Reading an antibody interface on a response regulatory domain

The starting design is an antibody Fv set against a response regulatory domain-containing protein from Bacteroidota. All structures and binding effects here are computed predictions, and none has been measured in a laboratory.

Target: MLSPLRILVAEDEDTNYLYLSALLTRFNHSVFRAVNGKEAVDFIRETDDVDLVLMDIKMPVLNGYDALKLIKKLKPYLPVVAQTAYALSDDEQNIRAAGFDGYIAKPIMKNQLVNIIDSIHKH

Starting design: VH: QVQLKESGPGLVAPSQSLSITCTVSGFSLTDYQVHWVRQPPGKGLEWLGVIFGSGMKYYNSALMSRLSINRDNSKSQVFLKLNSLQTDDTAIYYCARSRAKKRRYFDYWGQGTLVTVSA VL: DIQMTQSPASLSASVGETVTITCRASENVRNSVAWYQHKQGKSPQLLVYNADNLAEGVPSRFSGSGSGTQFSLKINSLQPEDFGSYYCQHYFSETLTFGGGTKLEIK

Computed backbone of the complex, before any changes:
């Protein structure tokens, strides 16, 4: 069993957050929440307790692309995985070009989440 | 010098609400996390919740329906509110700071304030 | 929430003895454990952080160890000022919990 991670979920929709949180905690990961990109950046600036960020691209106040830029300035090696509404014309190439370490299309399935975490987390 | 000081009501009746103020000096509330911890008489320490420098908040699961933490950064104050008091909410209430290497263990504590919940 | 089961609940020992207090986490908390000393009438004082790092100003007779789910605080050559209560605390998840405490009494 892989070591548990501390994961920041940047998600403004309560239902989406609750689903992700329940899924991640089933695998013994600890979950923090940011409800917008500014909260996510502020949290990463404040603490070293985060191993991975799951970042919704579309958020109020500061979107996921802008938040990624700031987070990478603060912690260049912190993995940031995009959450995308795959059918909403965001394309994989733009996500990769922005510097995300990976992406998951909504609706997020258990196997996708496990696979992306495994691919990013070295054992 | 880093200091935290709790100020509370002393005695409160059941079913009322508790309000405690933690006044801090020597650091900015936007840079540090402030936690609340209590100890009922003859019992151990119980973590109540935290407010982060970012303003994010997390609460003890058993108390979250009755508990809120807020702050006023300009006055260097953090507020604890606990609703629907019962006698077993009698405790010494502490505020404490965490930030050492951005981890949530407490390097500075207030002196504590006793709150008694009694009819 | 992650629970911390601390043992023993109380302990009597003589000056000069070595004592060990243990904590078990209900889930893997990696090294995110701290230990505190709490004397009656005073605020708690940090002894150990990150499981095995001694806090500033703490005597070297204190040491912590463990990772994952099993943790220990050891006090070598017990001194009269060491009596009081001791608590473990995890800070792995978004919520924190303390162990139930250990009251150390000098024989």
């Amino acid at each position: 069993m892989l070591s548990p991670l501390r994961i920041l979920v940047a998600e403004d929709e309560d239902t989406n957050y609750l689903y992700l949180s329940a899924l991640l905690t089933r695998f013994n990961h600890s979950v923090f929440r940011a409800v917008n990109g500014k909260e996510a950046v502020d949290f990463i600036r404040e603490t070293d307790d985060v191993d991975l960020v799951l970042m919704d691209i579309k958020m109020p106040v500061l979107n996921g692309y802008d938040a990624l830029k700031l987070i990478k300035k603060l912690k260049p090696y912190l993995p940031v995985v995009a959450q995308t509404a795959y059918a909403l014309s965001d394309d994989e190439q733009n996500i990769r070009a922005a510097g995300f370490d990976g992406y998951i299309a909504k609706p997020i399935m258990k196997n996708q989440l496990v696979n992306i975490i495994d691919s990013i987390h070295k054992h | 010098q880093v200091q935290l000081k709790e100020s509370g009501p002393g005695l409160v009746a059941p079913s009322q609400s508790l309000s405690i103020t933690c006044t801090v000096s020597g650091f900015s509330l936007t840079d540090y996390q402030v936690h609340w911890v209590r100890q009922p008489p003859g019992k151990g320490l119980e973590w109540l919740g935290v407010i982060f420098g970012s303003g994010m908040k997390y609460y003890n699961s058993a108390l979250m329906s009755r508990l809120s933490i807020n702050r006023d950064n300009s006055k260097s104050q953090v507020f604890l509110k606990l609703n629907s008091l019962q006698t077993d909410d009698t405790a010494i209430y502490y505020c404490a700071r965490s930030r050492a290497k951005k981890r949530r263990y407490f390097d500075y504590w207030g002196q504590g304030t006793l709150v008694t919940v009694s009819a | 929430d992650i629970q911390m089961t601390q043992s023993p609940a109380s302990l009597s020992a003589s000056v000069g003895e070595t004592v060990t207090i243990t904590c078990r986490a209900s889930e893997n908390v990696r090294n995110s454990v701290a230990w505190y000393q709490h004397k009656q009438g005073k605020s708690p004082q940090l002894l150990v952080y990150n499981a095995d790092n001694l806090a500033e100003g703490v005597p070297s007779r204190f040491s912590g160890s463990g990772s994952g789910t099993q943790f220990s605080l050891k006090i070598n050559s017990l001194q009269p000022e060491d009596f009081g209560s001791y608590y473990c605390q995890h800070y792995f998840s978004e919520t924190l919990t303390f162990g139930g405490g250990t009251k150390l009494e000098i024989k």

Heavy-chain residues carry the prefix H:, light-chain residues L:, and target residues none. Each chain is numbered sequentially, without an antibody numbering scheme.

CDR-H2 lies against the target helix bearing F43 and E46, while arginines in CDR-H3 pair with D49 in the following loop. The light chain covers P4, D51 and the strands holding R6, S30 and F32. Each variant is built on and compared with the reference, the best design up to that point.

H:M56, in CDR-H2, rests against R33 and F43. In predicted binding, is H:M56L an improvement or a regression? An improvement, and it becomes the reference. Leucine keeps F43 and trades R33 for E39, while H:Y58 shifts from F32 onto F43 and H:Q33 gains a hydrogen bond to the E46 backbone. A branched, less flexible hydrophobic side chain probably settles better against this helix.

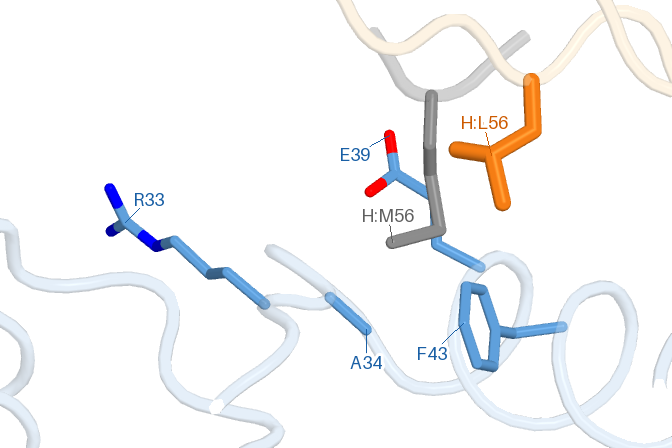
H:M56L near R33, E39 and F43, with the old side chain gray, the new one orange and target residues blue. In every panel, a dashed line is a polar contact in that particular model; the text goes by what most predictions agree on, which may be fewer bonds.

H:G53 hydrogen bonds to E46 through its backbone. Where does H:G53Q land relative to the reference? Far below it in predicted binding. The bond survives and glutamine adds contact with E46, so the contacts do not explain the drop. The loop may need glycine's small size or backbone freedom.

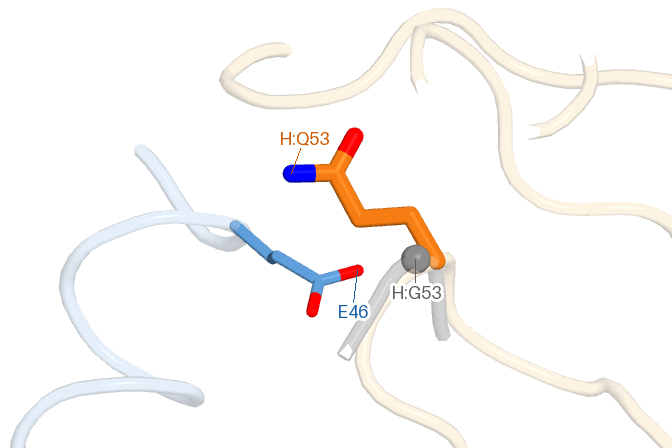
H:G53Q beside E46.

Its neighbor H:F52 lies against F43 and E46. Would dropping H:F52L from the panel mean missing a better binder? No, predicted binding declines sharply. The complex no longer takes a reliable pose. Leucine is hydrophobic too, but presumably cannot replace the ring's broad, flat surface.

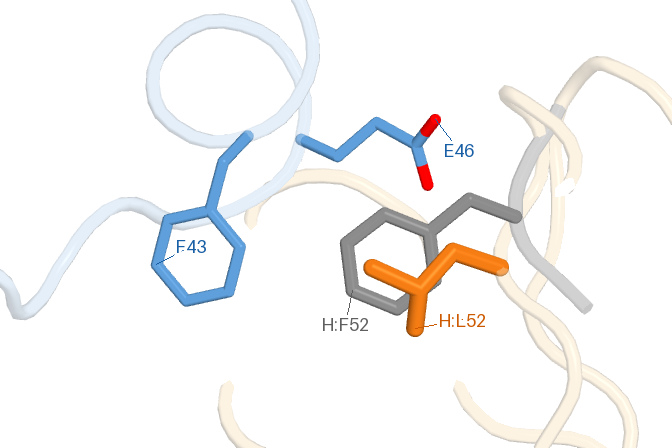
H:F52L with F43 and E46.

H:F52Y adds a hydroxyl to that same ring. In which direction does it push predicted binding? Downward. Tyrosine still meets F43 and E46, and H:R103 gains a salt bridge to D48, but H:K101 loses its backbone bond to E46. The site may accommodate a polar addition poorly.

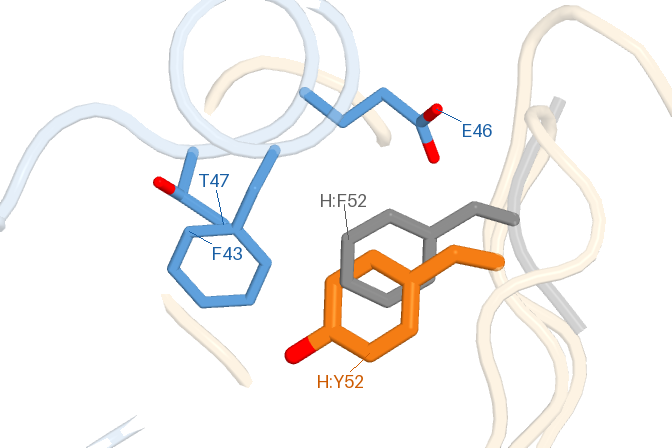
H:F52Y with F43, E46 and T47.

The next variant combines H:L56N, H:K102H and H:R104H. In the reference, H:L56 contacts E39 and F43, H:K102 grazes E46 through D48, and H:R104 touches F32 and pairs with D49. Should this count as a predicted downgrade? Yes, a large one, with no dependable pose. Losing a hydrophobic contact and removing positive charge beside an acidic loop are both plausible causes, but they cannot be separated.

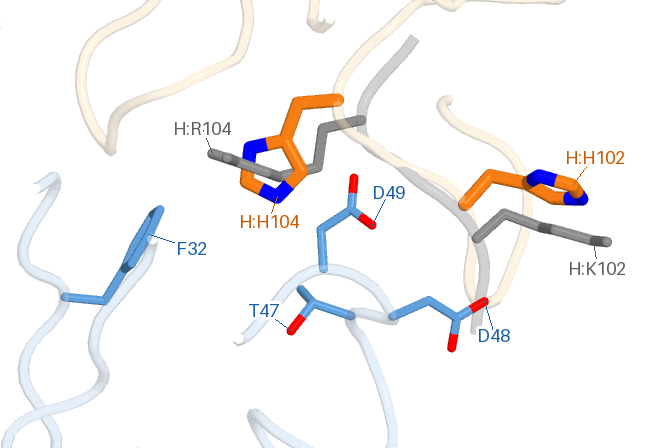
H:K102H and H:R104H near F32, T47, D48 and D49.

In CDR-L1, L:R30 forms a salt bridge with D51 and a hydrogen bond to the P4 backbone, close to the like-charged R6. Is L:R30K a predicted improvement or a regression? Neither; it performs on par, and arginine stays. Lysine keeps both interactions and adds packing against P4, suggesting that either long, positive side chain serves.

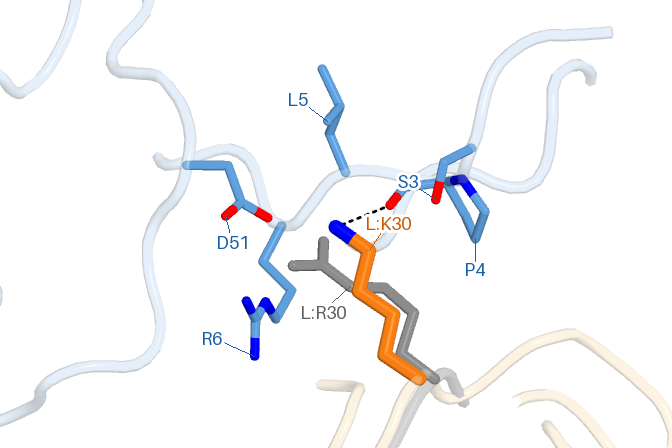
L:R30K near P4, R6 and D51.

H:K101, in CDR-H3, shares a backbone-to-backbone hydrogen bond with E46. Where does H:K101W land? Far below the reference in the prediction. No trustworthy pose emerges. A bulky indole may crowd the end of the helix, or the lost charge may matter near this acidic surface.

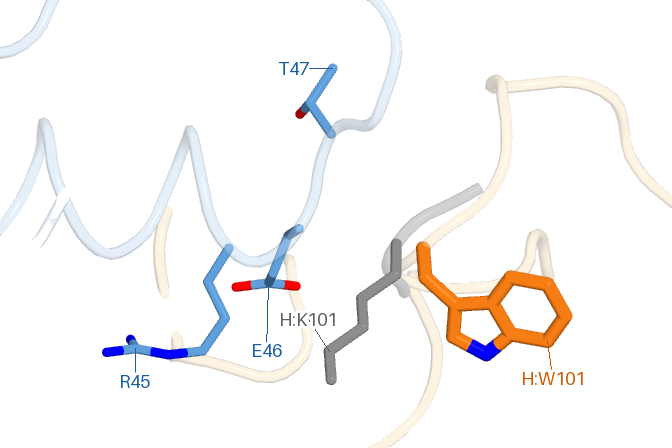
H:K101W near R45, E46 and T47.

H:F52H places a smaller, polar ring where phenylalanine meets F43 and E46. Would discarding it mean missing a better binder? No, modelled binding falls steeply. Histidine keeps both contacts and even hydrogen bonds to E46. Taken with leucine and tyrosine, this suggests that the site wants a ring that is also nonpolar.

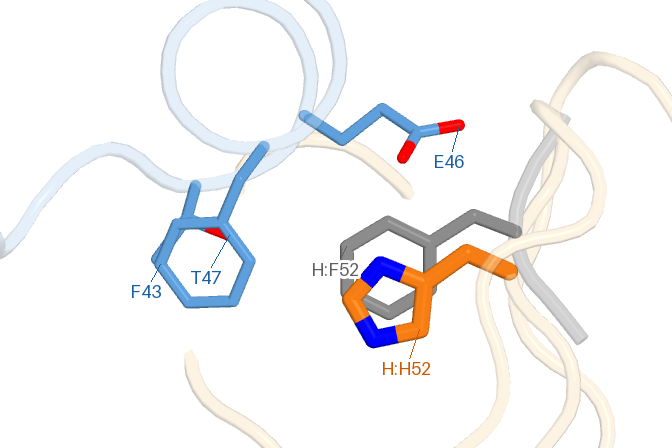
H:F52H with F43, E46 and T47.

H:A100, in CDR-H3, only brushes E46. Which way does H:A100G move predicted binding? Downward. Glycine makes no lasting target contact. H:K102 settles onto E46 through D48, but the H:K101 backbone bond and the H:R103 salt bridge to D49 disappear. Added flexibility may unsettle the loop.

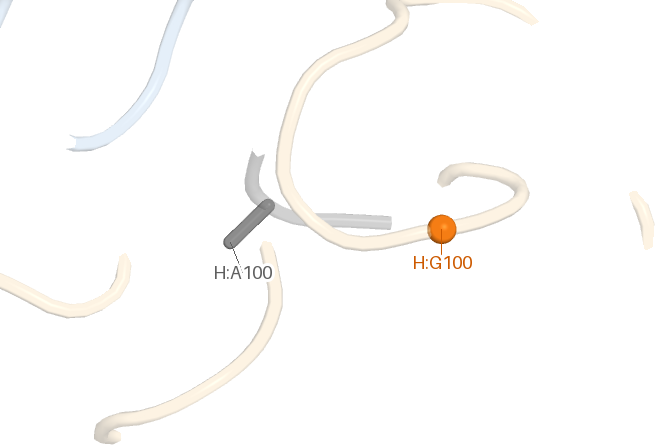
H:A100G, with the old binder laid onto the new pose and no target residue close enough to draw.

L:E27, in CDR-L1, makes glancing contact with N28. Is L:E27K a predicted downgrade? No, an upgrade, and it becomes the reference. Lysine only skims T25 and N28, while H:F52 picks up T47. These contacts explain little, though the charge reversal might suit the acidic patches farther away.

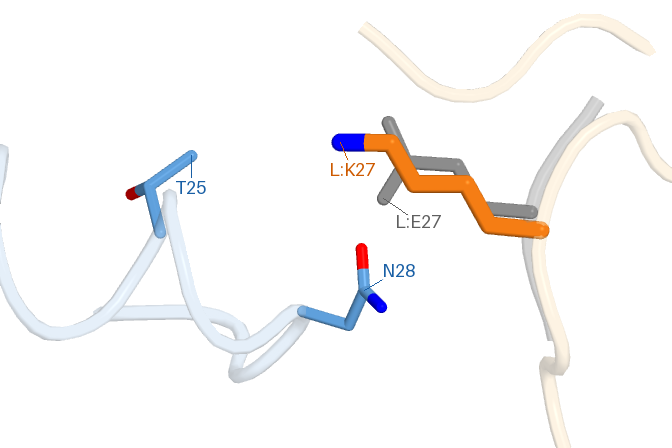
L:E27K near T25 and N28.

H:Y58, in CDR-H2, leans on F43 and hydrogen bonds to the R33 backbone. Does H:Y58E bring an improvement or a regression? A predicted regression. Glutamate loses the bond and scarcely reaches F32 and F43. A shorter, charged side chain is probably a poor partner for these aromatic rings.

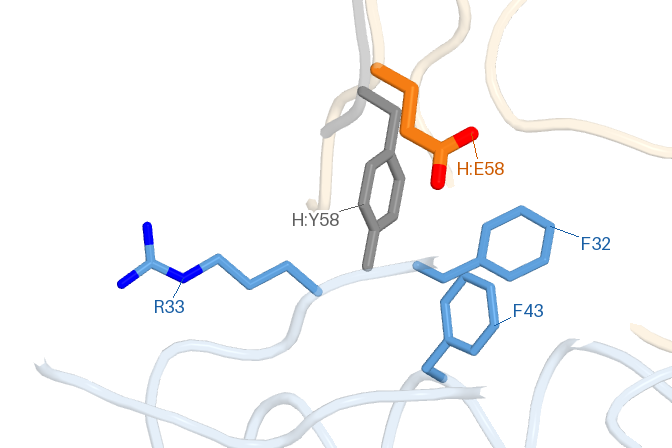
H:Y58E among F32, R33 and F43.

Another variant joins H:K101N with L:Y91H and L:F92D in CDR-L3. Beforehand, H:K101 bonds to the E46 backbone, L:Y91 grazes D49, and L:F92 covers P4, R6 and S30. Where does the combination land? Far below the reference in computed binding. L:D92 gains a salt bridge to R6 and hydrogen bonds to S30, but the ring's packing is gone. L:H91 still grazes D49, and H:N101 loses the backbone bond. The new polar contacts may not repay the lost surface, although no single mutation can be blamed.

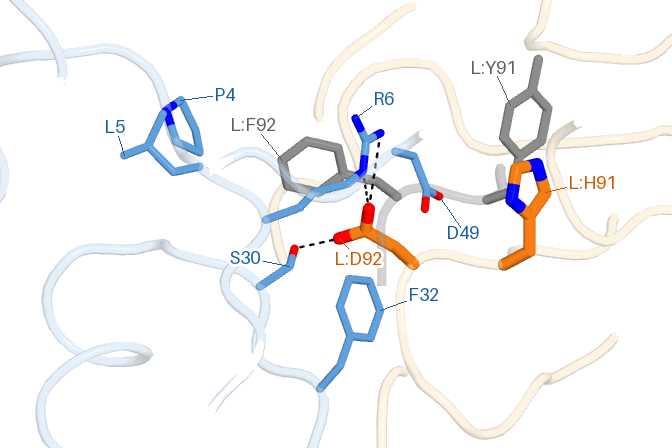
L:F92D and L:Y91H near P4, R6, S30 and D49.

L:E94, also in CDR-L3, rests on F32. Would leaving out L:E94Q mean missing a better binder? No, it is predicted to bind about the same, and the reference stands. Glutamine keeps the F32 contact, so the negative charge appears dispensable.

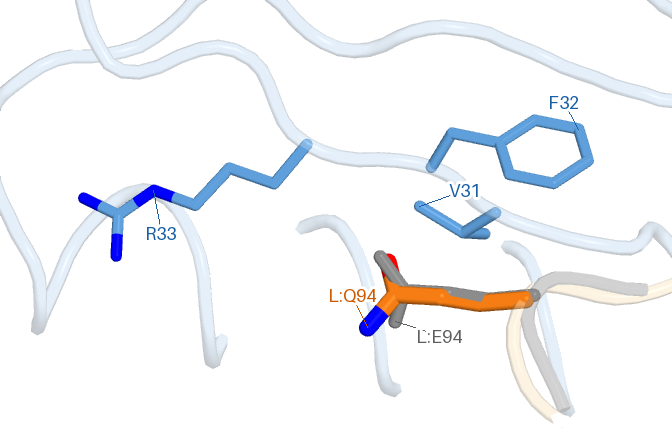
L:E94Q beside V31, F32 and R33.

L:E94Q now appears together with H:A100E and L:Y91D. The old residues respectively rest on F32, brush E46 and graze D49. In which direction does the trio push predicted binding? Upward, and all three mutations enter the reference. L:D91 bonds to R6 through its backbone, and L:Q94 adds a hydrogen bond to the R33 backbone. H:E100 has no stable target contact, while H:K102 packs along E46 through D48 and H:K101 gives up its backbone bond. Replacing tyrosine with aspartate may suit the positive R6 nearby. Since L:E94Q alone was neutral, the gain probably needs at least one of the other mutations.

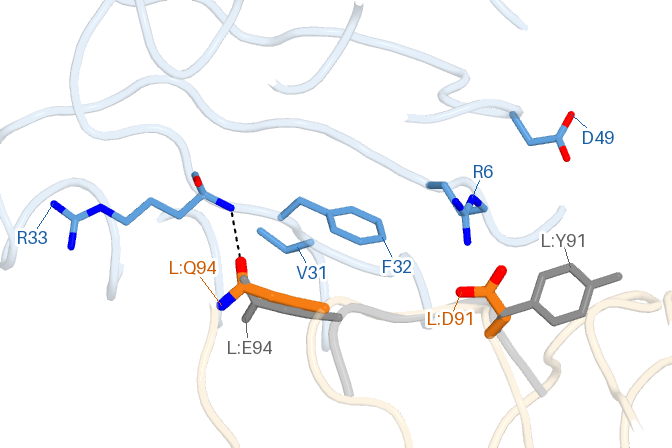
L:E94Q and L:Y91D near R6, F32, R33 and D49.

L:Q94 now touches F32 and bonds to the R33 backbone. Should L:Q94V be considered a downgrade? No, the prediction is essentially a lateral move, and glutamine stays. Valine keeps F32 and loses the hydrogen bond, which therefore seems to contribute little.

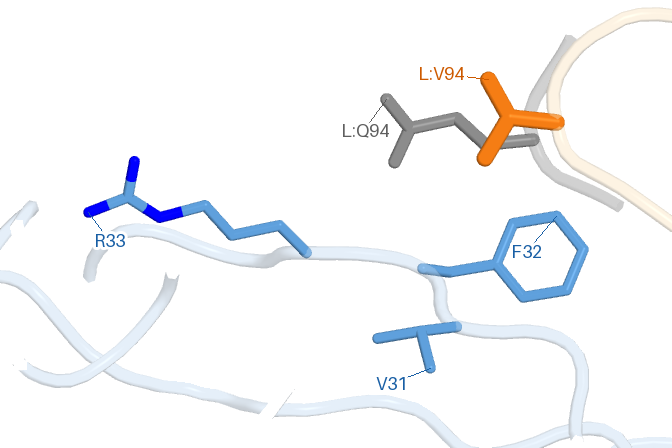
L:Q94V beside V31, F32 and R33.

H:F106M comes with two reversions, L:K27E and L:D91Y. H:F106, in CDR-H3, has no persistent target contact, L:K27 skims T25 and N28, and L:D91 bonds to R6. Is this a predicted improvement or a regression? A regression, so the reference is kept. L:Y91 loses the R6 bond, L:E27 only brushes N28, and H:K102 loses a backbone bond to D48. The drop fits the earlier gains with L:K27 and L:D91, but H:M106, though also clear of the target, could contribute by altering the loop's support.

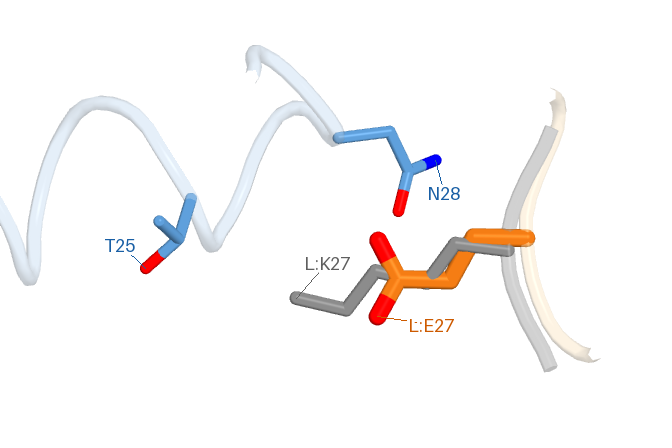
L:K27E near T25 and N28.

The best design overall carries H:M56L, H:A100E, L:E27K, L:Y91D and L:E94Q. It is predicted to bind far better than the start, with a confidently modelled interface.

Final design: VH: QVQLKESGPGLVAPSQSLSITCTVSGFSLTDYQVHWVRQPPGKGLEWLGVIFGSGLKYYNSALMSRLSINRDNSKSQVFLKLNSLQTDDTAIYYCARSREKKRRYFDYWGQGTLVTVSA VL: DIQMTQSPASLSASVGETVTITCRASKNVRNSVAWYQHKQGKSPQLLVYNADNLAEGVPSRFSGSGSGTQFSLKINSLQPEDFGSYYCQHDFSQTLTFGGGTKLEIK

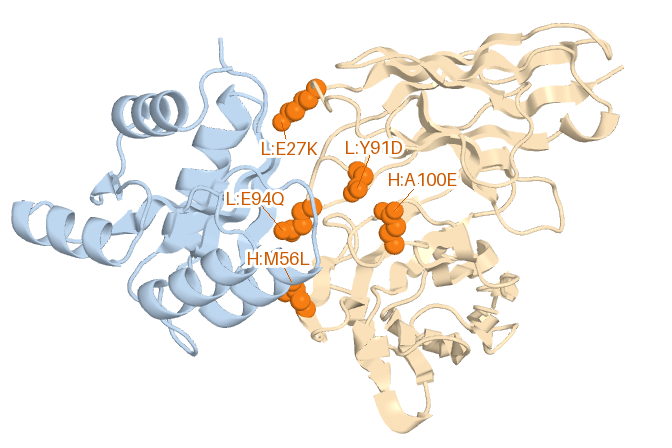
The final complex, with the target pale blue, the binder pale orange and side chains that differ from the start as orange spheres.

The predictions favor a close, largely nonpolar fit of CDR-H2 against the helix around F43 and E46: phenylalanine at H:52, glycine at H:53, leucine at H:56 and tyrosine at H:58. Positive side chains at H:101 through H:104 seem suited to the acidic surface from E46 to D49, though their individual roles are unresolved.

On the light chain, the predictions accept arginine or lysine at L:30 facing D51, and prefer lysine to glutamate at L:27. Phenylalanine at L:92 over P4, R6 and S30, and aspartate at L:91 paired with glutamate at H:100, have support only from combined mutations. L:94 tolerates glutamate, glutamine or valine against F32.

The predictions disfavor added bulk at H:53 or H:101, glycine at H:100, and trading the interface's aromatic rings at H:52 and H:58 for smaller or more polar groups, even when the exchange brings a new hydrogen bond.